# Side-chain swaps in a minibinder against dihydroneopterin aldolase

The target is bacterial dihydroneopterin aldolase.

Target sequence: MFYSKKTINFVMPEVKISVRGISVWAFHGLEKNEARLGSQFSIGFDAFYDEPSNPLKDTLKGRPDYARICNRIVELFKKQRYRLMEPLGAFIADTLLKEFPILTGVKIYIRKLKPALSLPVEYSEIEVTRIR

Starting binder sequence: NMTKEEKIKKLEDEFDEKLFDILEKHKKNEKVDRQARSILNAVQNALLAHDEFEELEEAFDHVLDFFGAPEKLKKDIKELLKEYIEKRKKI

Predicted starting complex, target first:
């Protein structure tokens, strides 16, 4: 009788850096007054990367600069108007993976505050994930 | 000699400086203090998003209503907008 041992794979330690609550007034949306007059958005991200081989070294070497990611997200968010948040989130996530090759993955959160609904809704939110 | 684009940029910079000063003056109101950065961002983005002055006035009303800005703050920001529009008409 033959049995197999479970192979133990070495998995690189993963680091997640997160930012929430990037506030931007913008003109995305399907509703006419959203496009004309604007809405308040709250943007967030999770960025994933492999832990550097010397994890205790106090340096940005081998780590993403999250301030650059924040600035780039705001630029991309305002680059053009979108009717839907899903393609906007996808555009941002895809672009971040292209421009920040150190990242192994990214999640983009786009929250629209007080969306144009007849019901008293505090926000609607989409989440887009991209893995390298 | 300044181009039209450079004149507009100068007016936008002057607007931003005065807007910051107005918001700082109103920060004694705790609601304004908590919301100042969001109001600043929203007003600046509305200014940049609209070329037509009537749309700009409507957009400012919408922003200020969204944040529930106190009437004294609304008055100061709308006066600043009127000043900006008057200067823009001369370019």
């Amino acid at each position: 009788m033959f049995y197999s041992k479970k192979t133990i794979n070495f998995v690189m330690p993963e680091v997640k850096i997160s930012v929430r609550g990037i506030s931007v007034w913008a003109f995305h949306g399907l509703e006419k007054n959203e496009a004309r007059l604007g809405s308040q958005f709250s943007i967030g991200f999770d960025a994933f990367y492999d832990e550097p081989s010397n994890p205790l070294k106090d340096t940005l070497k081998g780590r993403p600069d999250y301030a650059r990611i924040c600035n780039r997200i705001v630029e991309l968010f305002k680059k053009q108007r979108y009717r839907l948040m899903e393609p906007l989130g996808a555009f941002i996530a895809d672009t971040l993976l292209k421009e920040f090759p150190i990242l192994t993955g990214v999640k983009i959160y786009i929250r629209k505050l007080k969306p144009a609904l007849s019901l008293p809704v505090e926000y609607s939110e989409i989440e887009v994930t991209r893995i390298r | 000699n300044m181009t039209k684009e450079e004149k507009i940029k100068k007016l936008e910079d002057e607007f931003d400086e005065k807007l910051f000063d107005i918001l700082e003056k109103h920060k004694k109101n705790e609601k304004v203090d908590r919301q100042a950065r969001s109001i600043l961002n929203a007003v600046q983005n509305a200014l940049l998003a609209h070329d037509e002055f009537e749309e700009l006035e409507e957009a400012f009303d919408h922003v200020l209503d969204f944040f529930g800005a106190p009437e004294k703050l609304k008055k100061d920001i709308k006066e600043l907008l009127k000043e900006y529009i008057e200067k823009r008409k001369k370019i």

All structures and binding effects described here are computed rather than measured, and they may be mistaken.

## 1. F67Y

F67Y is predicted to weaken binding. In the starting design, Phe67 on the binder's third helix rests against the target's Trp25. Tyrosine adds only a hydroxyl, which may be costly to bury there, but the variant has no reliable pose to confirm this.

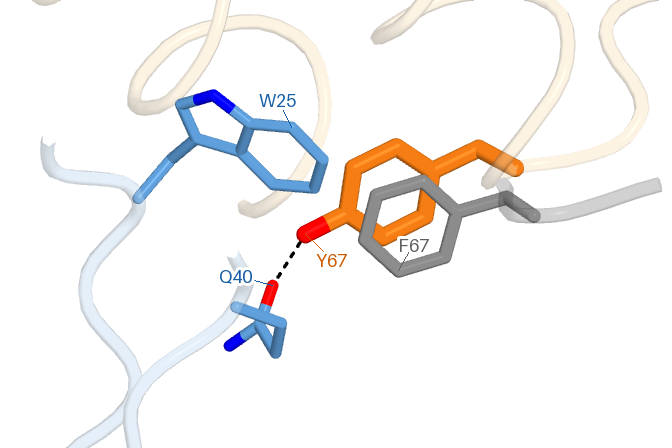
F67Y beside the target's Trp25 and Gln40, with the old side chain gray, the new one orange and target residues blue. In every panel, a dashed line is a polar contact in that particular model; only those that persist from model to model count as bonds in the text.

## 2. N41L

N41L is predicted to destabilize the complex. Asn41, on the binder's second helix, hydrogen-bonds to the backbone of the target's Trp25. Leucine's side chain cannot do so, a likely cause of the loss, although the variant's placement is uncertain.

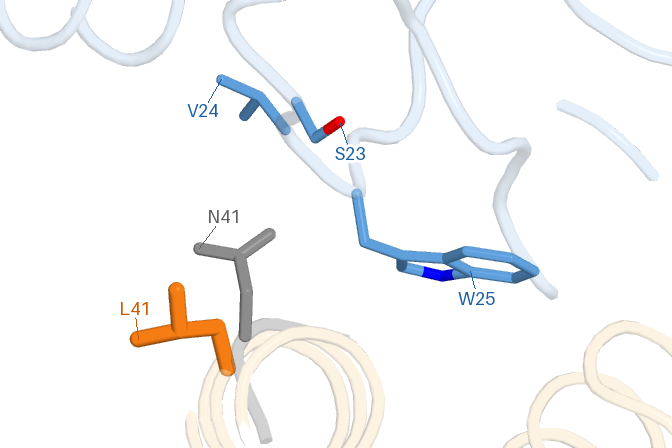
N41L with the target's Ser23, Val24 and Trp25.

## 3. S38Q+E58Q+F67N

Together, S38Q+E58Q+F67N are predicted to weaken binding greatly. The binder's Ser38 only grazes the target, but its Glu58, on the third helix, forms a salt bridge with the target's Arg36 and leans on Leu37. The swaps remove both that charge and the binder ring at position 67. No dependable pose emerges, and their effects cannot be separated.

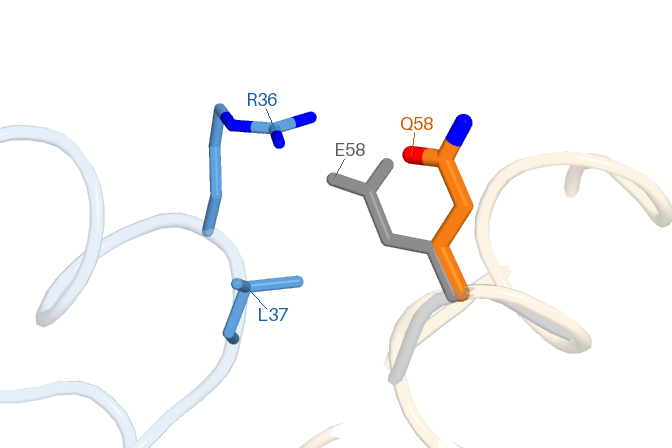
E58Q near the target's Arg36 and Leu37, with the variant laid onto the earlier design's pose.

## 4. E58M+F67L

The pair E58M+F67L is predicted to destabilize the complex severely. Methionine cannot pair with the target's Arg36, and leucine offers the target's Trp25 no flat aromatic face. Either could matter, and the model cannot place this variant with confidence.

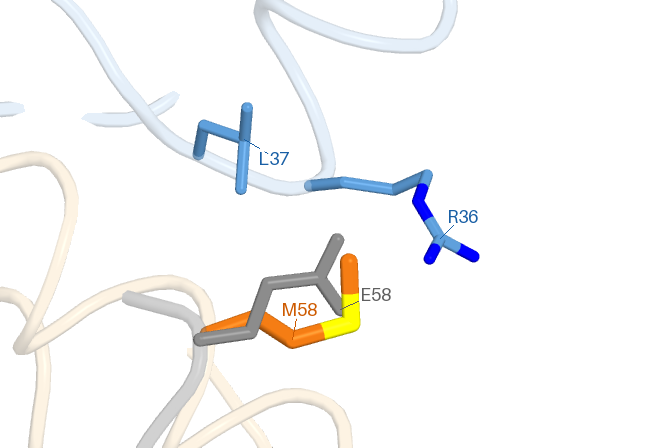
E58M with the target's Arg36 and Leu37.

## 5. A49E

A49E is predicted to strengthen binding, and it is carried forward. Position 49, on the binder's second helix, touches the target's Phe27 before and after the swap. Glutamate's longer chain may cover more of the ring while leaving its charge exposed. Later models also show it in a salt bridge with the target's Arg81, though not consistently.

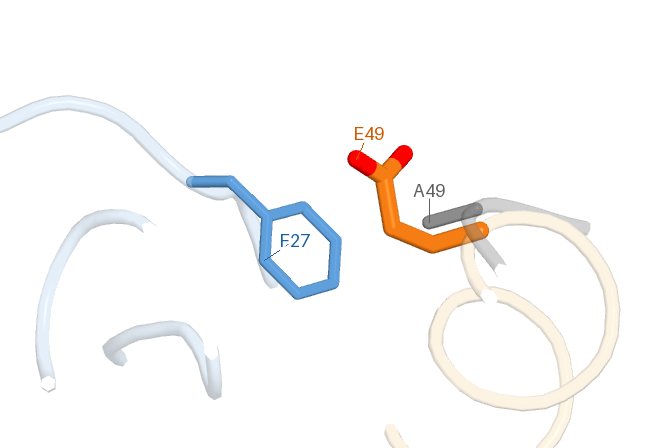
A49E next to the target's Phe27.

## 6. N41I

Against the new best design so far, N41I is predicted to weaken binding sharply. Like leucine, isoleucine gives up the binder's side-chain hydrogen bond to the backbone of the target's Trp25, and again no trustworthy pose results. The two swaps suggest that position 41 needs a polar group.

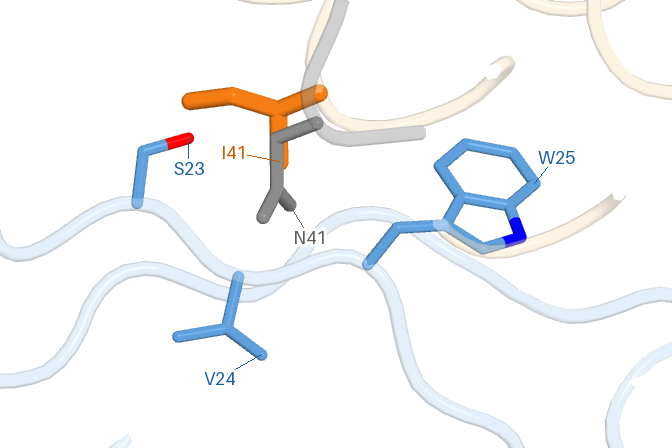
N41I with the target's Ser23, Val24 and Trp25.

## 7. N45F

N45F is predicted to destabilize the complex. Asn45, one turn beyond Asn41 on the binder, also hydrogen-bonds to the backbone of the target's Trp25. Phenylalanine instead lies against the target's Val24, Trp25 and Lys78, while the binder's Phe66 and Phe67 gain contacts with the target's Leu113 and Gln40, respectively. The extra packing apparently fails to repay the cost of a bulky ring beside a polar backbone.

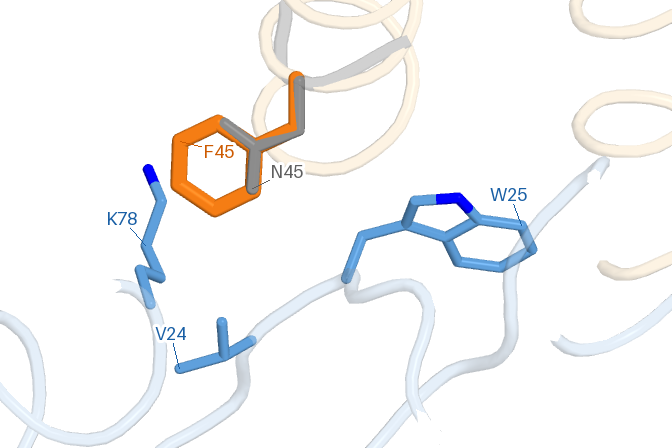
N45F among the target's Val24, Trp25 and Lys78.

## 8. N45S+H62Y

With N45S+H62Y, binding is predicted to strengthen, and both swaps are kept. The binder's Ser45 preserves the backbone hydrogen bond and also nestles against the target's Trp25. On the binder's third helix, Tyr62 retains histidine's contacts with the target's Trp25 and Leu37 but loses its hydrogen bond to the Gly38 backbone. The binder's Phe67 also reaches the target's Gln40. A smaller polar residue and a larger ring may fit more snugly, but neither can be credited alone.

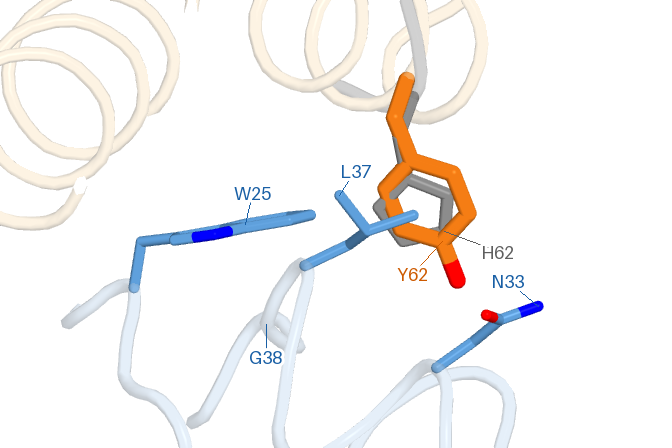
H62Y with the target's Trp25, Asn33, Leu37 and Gly38.

## 9. F66Y

F66Y is predicted to leave binding about the same, so it is not adopted. Phe66, on the binder's third helix, sits against the target's Trp25, Gln40 and Lys114, with a backbone hydrogen bond to the last. Tyrosine keeps these and adds hydrogen bonds to the backbone of the target's Gln40 and Leu113. The salt bridge from the binder's Glu49 to the target's Arg81 disappears, perhaps offsetting the gain.

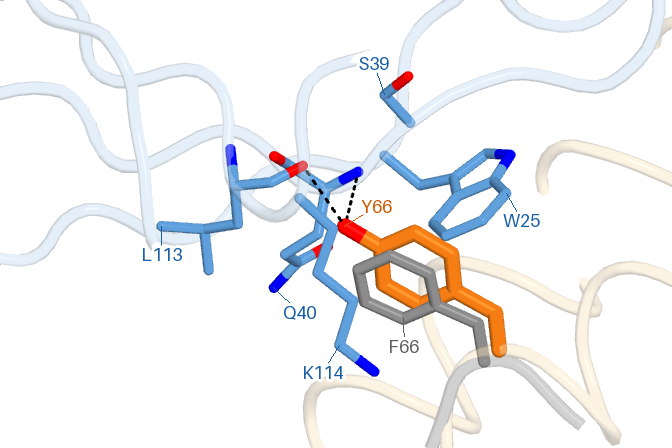
F66Y with the target's Trp25, Ser39, Gln40, Leu113 and Lys114.

## 10. Y62I

Y62I is predicted to destabilize the complex greatly. The binder's Tyr62 spans the target's Trp25 and Leu37, and the shorter, branched isoleucine probably cannot fill that space. The pose becomes uncertain, but hydrophobicity alone seems insufficient here.

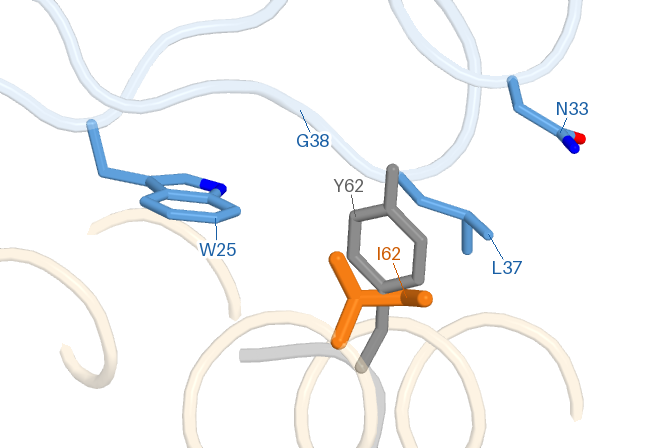
Y62I with the target's Trp25, Asn33, Leu37 and Gly38.

## 11. N41D

N41D is predicted to stabilize the complex, giving a new best design so far. Aspartate gives up a contact with the target's Val24, but keeps the hydrogen bond to the Trp25 backbone and adds a salt bridge with the target's Lys78. Adding a complementary charge without changing size plausibly explains the gain.

Nearby, the binder's Ser45 loses its backbone hydrogen bond and gains contact with the target's Phe27. The binder's loop residue His50 settles against the target's Arg36.

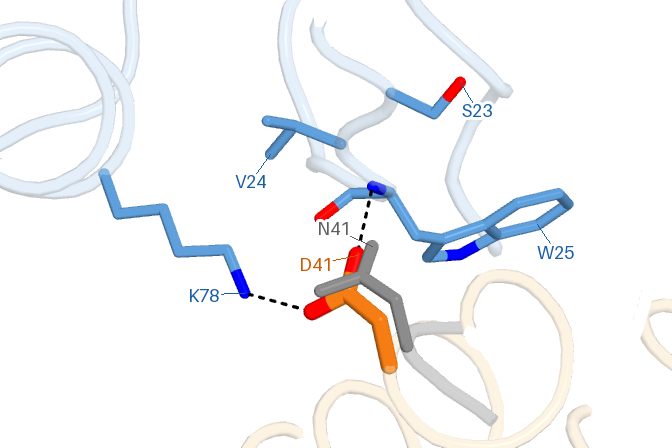
N41D with the target's Ser23, Val24, Trp25 and Lys78.

## 12. F66Y

In the design that now carries Asp41, F66Y is predicted to make little difference to binding, and phenylalanine stays. Tyrosine adds a contact with the target's Ser39 and a hydrogen bond to the Gln40 backbone, but loses the backbone bond to Lys114. The binder's Ser38 also hydrogen-bonds to the target's Gln40. Once more, new polar contacts bring no clear benefit.

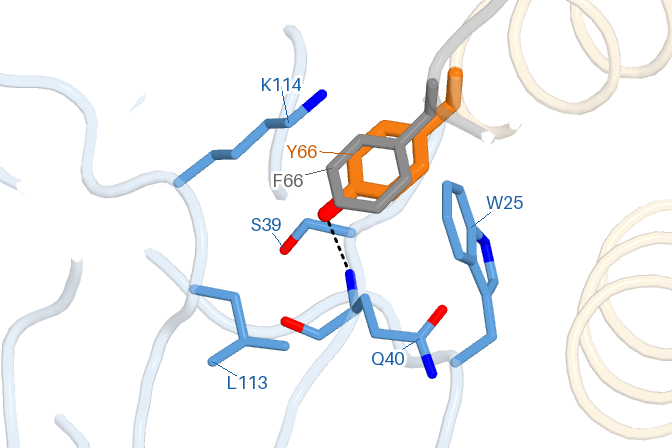
F66Y with the target's Trp25, Ser39, Gln40, Leu113 and Lys114.

## 13. A59L+Y62A

A59L+Y62A is predicted to weaken binding substantially. On the binder's third helix, Ala59 scarcely reaches the target's Leu37, whereas leucine meets both Leu37 and Phe27. The binder's Ala62 still touches Leu37 but no longer reaches the target's Trp25.

The binder's His50 also loses its packing and backbone hydrogen bond with the target's Arg36, and the binder's Ser45 trades Phe27 for its earlier hydrogen bond. Losing the ring at position 62 is a plausible cause, though the added bulk at 59 may contribute.

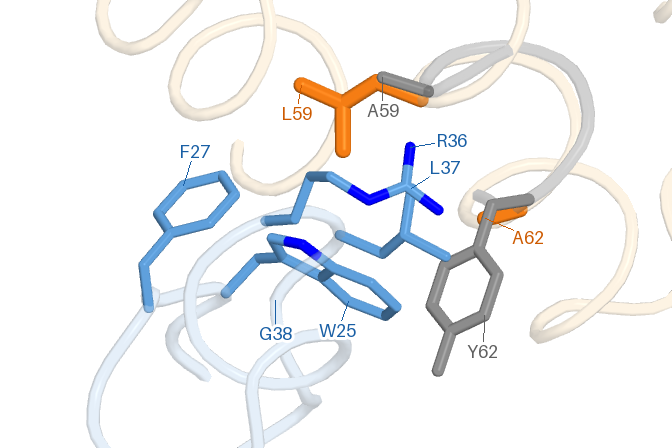
Y62A and A59L with the target's Trp25, Phe27, Arg36, Leu37 and Gly38.

## 14. V63W+F66M

The complex is predicted to be strongly destabilized by V63W+F66M. The binder's Val63 and Phe66 both border the target's Trp25. Tryptophan may crowd a space suited to valine, while methionine removes an aromatic face. With two swaps and no reliable pose, both explanations remain tentative.

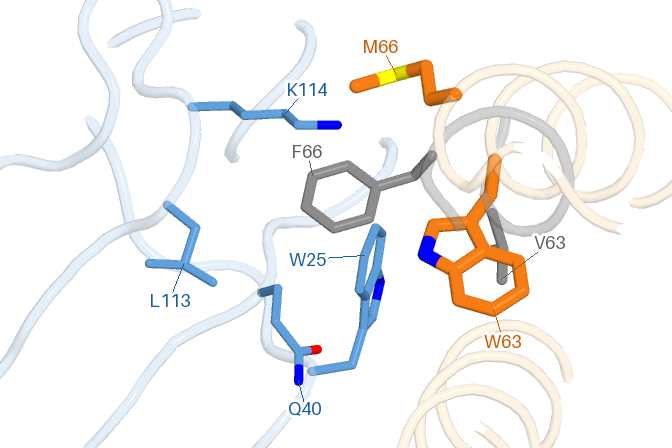
F66M and V63W near the target's Trp25, Gln40, Leu113 and Lys114, with the variant laid onto the earlier design's pose.

## 15. A46V

A46V is predicted to leave the complex about as stable as before, and it is set aside. On the binder's second helix, valine turns alanine's glancing contact with the target's Phe27 into steady packing. This may be offset by two binder losses: Glu49's salt bridge with the target's Arg81 and Phe66's backbone bond to the target's Lys114.

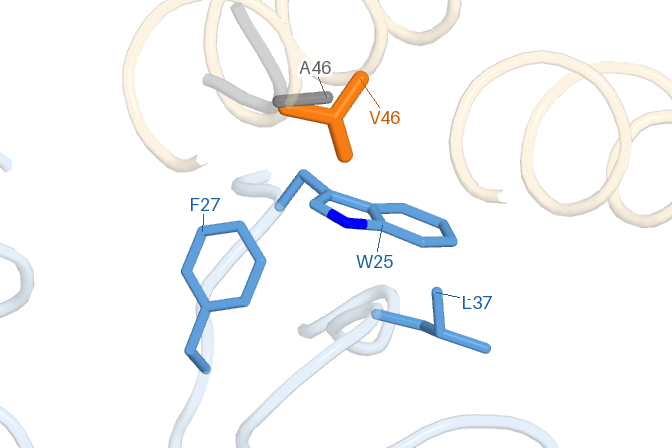
A46V with the target's Trp25, Phe27 and Leu37.

## 16. E58M

On its own, E58M is predicted to weaken binding. Glutamate pairs with the target's Arg36 and rests on Leu37, while methionine merely brushes Arg36. The bridge from the binder's Glu49 to the target's Arg81 is lost too. The result suggests that the negative charge matters at position 58, consistent with both earlier designs that removed it.

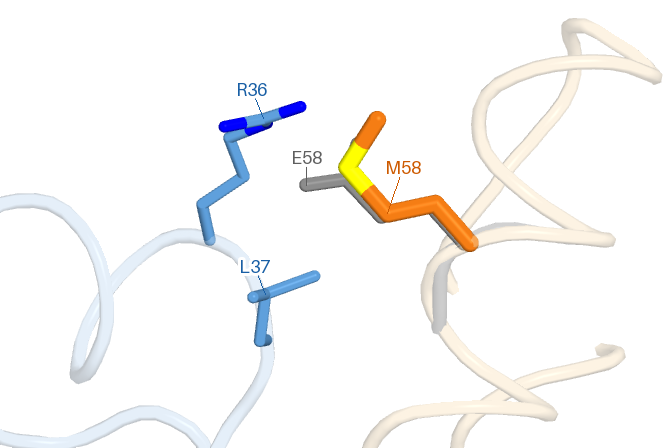
E58M with the target's Arg36 and Leu37.

## 17. S38N+L40Q+A46V

S38N+L40Q+A46V is predicted to strengthen binding, and all three swaps, on the binder's second helix, are retained. The binder's Val46 again packs against the target's Phe27. The binder's Asn38, like serine, only skims the target's Ser23 and Gln40, and binder position 40 makes no steady target contact before or after. Since A46V alone changed little, the gain seems to require at least one of the other swaps, but the contacts do not explain why.

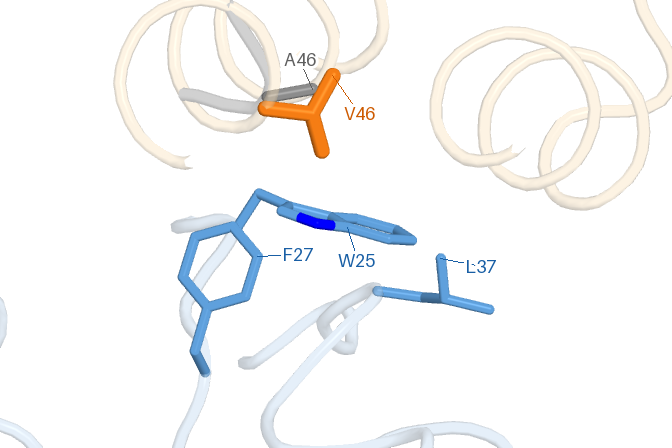
A46V with the target's Trp25, Phe27 and Leu37.

## 18. D41S+A42G+A59I

Relative to the best design so far, D41S+A42G+A59I is predicted to destabilize the complex severely. The binder's Ser41 loses both the salt bridge to the target's Lys78 and the hydrogen bond to the Trp25 backbone. The binder's Gly42 lacks the methyl group that lay against Trp25, and it may also loosen the helix.

The binder's Ile59 gains packing with the target's Leu37, its Asn38 and Ser45 gain hydrogen bonds, and its His50 replaces Ser45 and Val46 against the target's Phe27. These gains apparently fall short, though no single swap can be blamed.

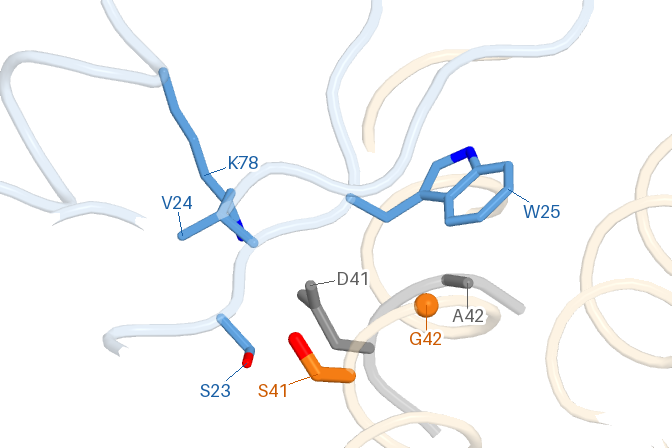
D41S and A42G with the target's Ser23, Val24, Trp25 and Lys78.

## 19. A42S+A59V+Y62R

A42S+A59V+Y62R is predicted to weaken binding greatly. Two binder residues that touch the target's Trp25 change character, with a hydroxyl added at 42 and a flexible, charged chain replacing the ring at 62. Valine also adds bulk near the target's Leu37. Polar groups may suit this hydrophobic patch poorly, but the pose is too uncertain to tell which swap matters.

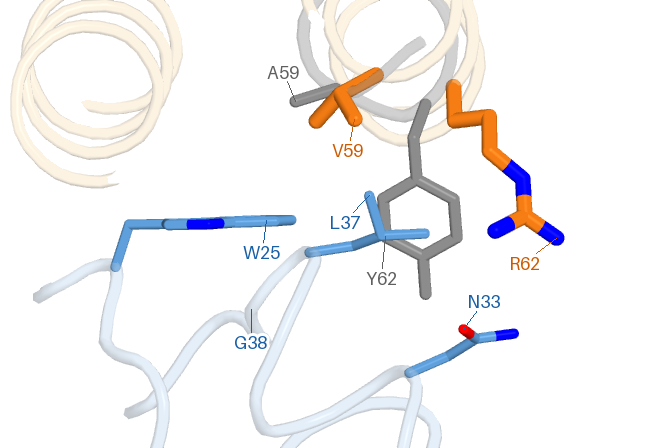
Y62R and A59V near the target's Trp25, Asn33, Leu37 and Gly38, with the variant laid onto the earlier design's pose.

## What the target favors

The best design overall is design 17, which carries S38N+L40Q+N41D+N45S+A46V+A49E+H62Y. It is predicted to bind far more strongly than the starting design, and its interface is modelled with confidence.

Final binder sequence: NMTKEEKIKKLEDEFDEKLFDILEKHKKNEKVDRQARNIQDAVQSVLLEHDEFEELEEAFDYVLDFFGAPEKLKKDIKELLKEYIEKRKKI

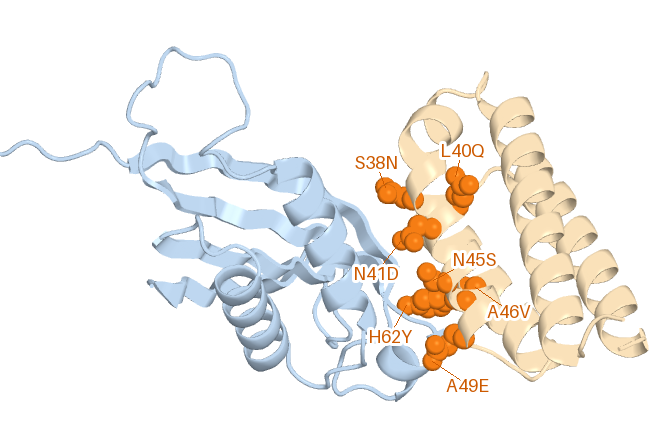
The whole final complex, with the target pale blue, the binder pale orange and side chains that differ from the start as orange spheres.

The predictions favor a binder that encloses the target's Trp25 between two helices. On the binder's third helix, this means aromatic rings at 62, 66 and 67, with valine at 63. Phenylalanine and tyrosine serve about equally at 66, but phenylalanine is preferred at 67. On the second helix, Ala42 and Ser45 fit closely against Trp25, while Ser45, Val46 and Glu49 cover the target's Phe27.

Around this core, the models favor acidic residues facing the target's positive charges. The binder's Asp41 pairs with the target's Lys78 and hydrogen-bonds to the Trp25 backbone, and the small, polar Ser45 ends up hydrogen-bonded to Lys78 as well. The binder's Glu58 pairs with the target's Arg36, whose backbone is held by the binder's His50.

The predictions disfavor hydrophobic side chains at binder positions 41 and 58, a bulky ring at 45, and loss of the ring at 62. Designs that enlarge 59 or 63, or alter 42, also fare poorly, though only in combination with other swaps. Extra contacts are not enough in themselves, and the favored designs keep the packing around the target's Trp25 and the salt bridges beside it intact.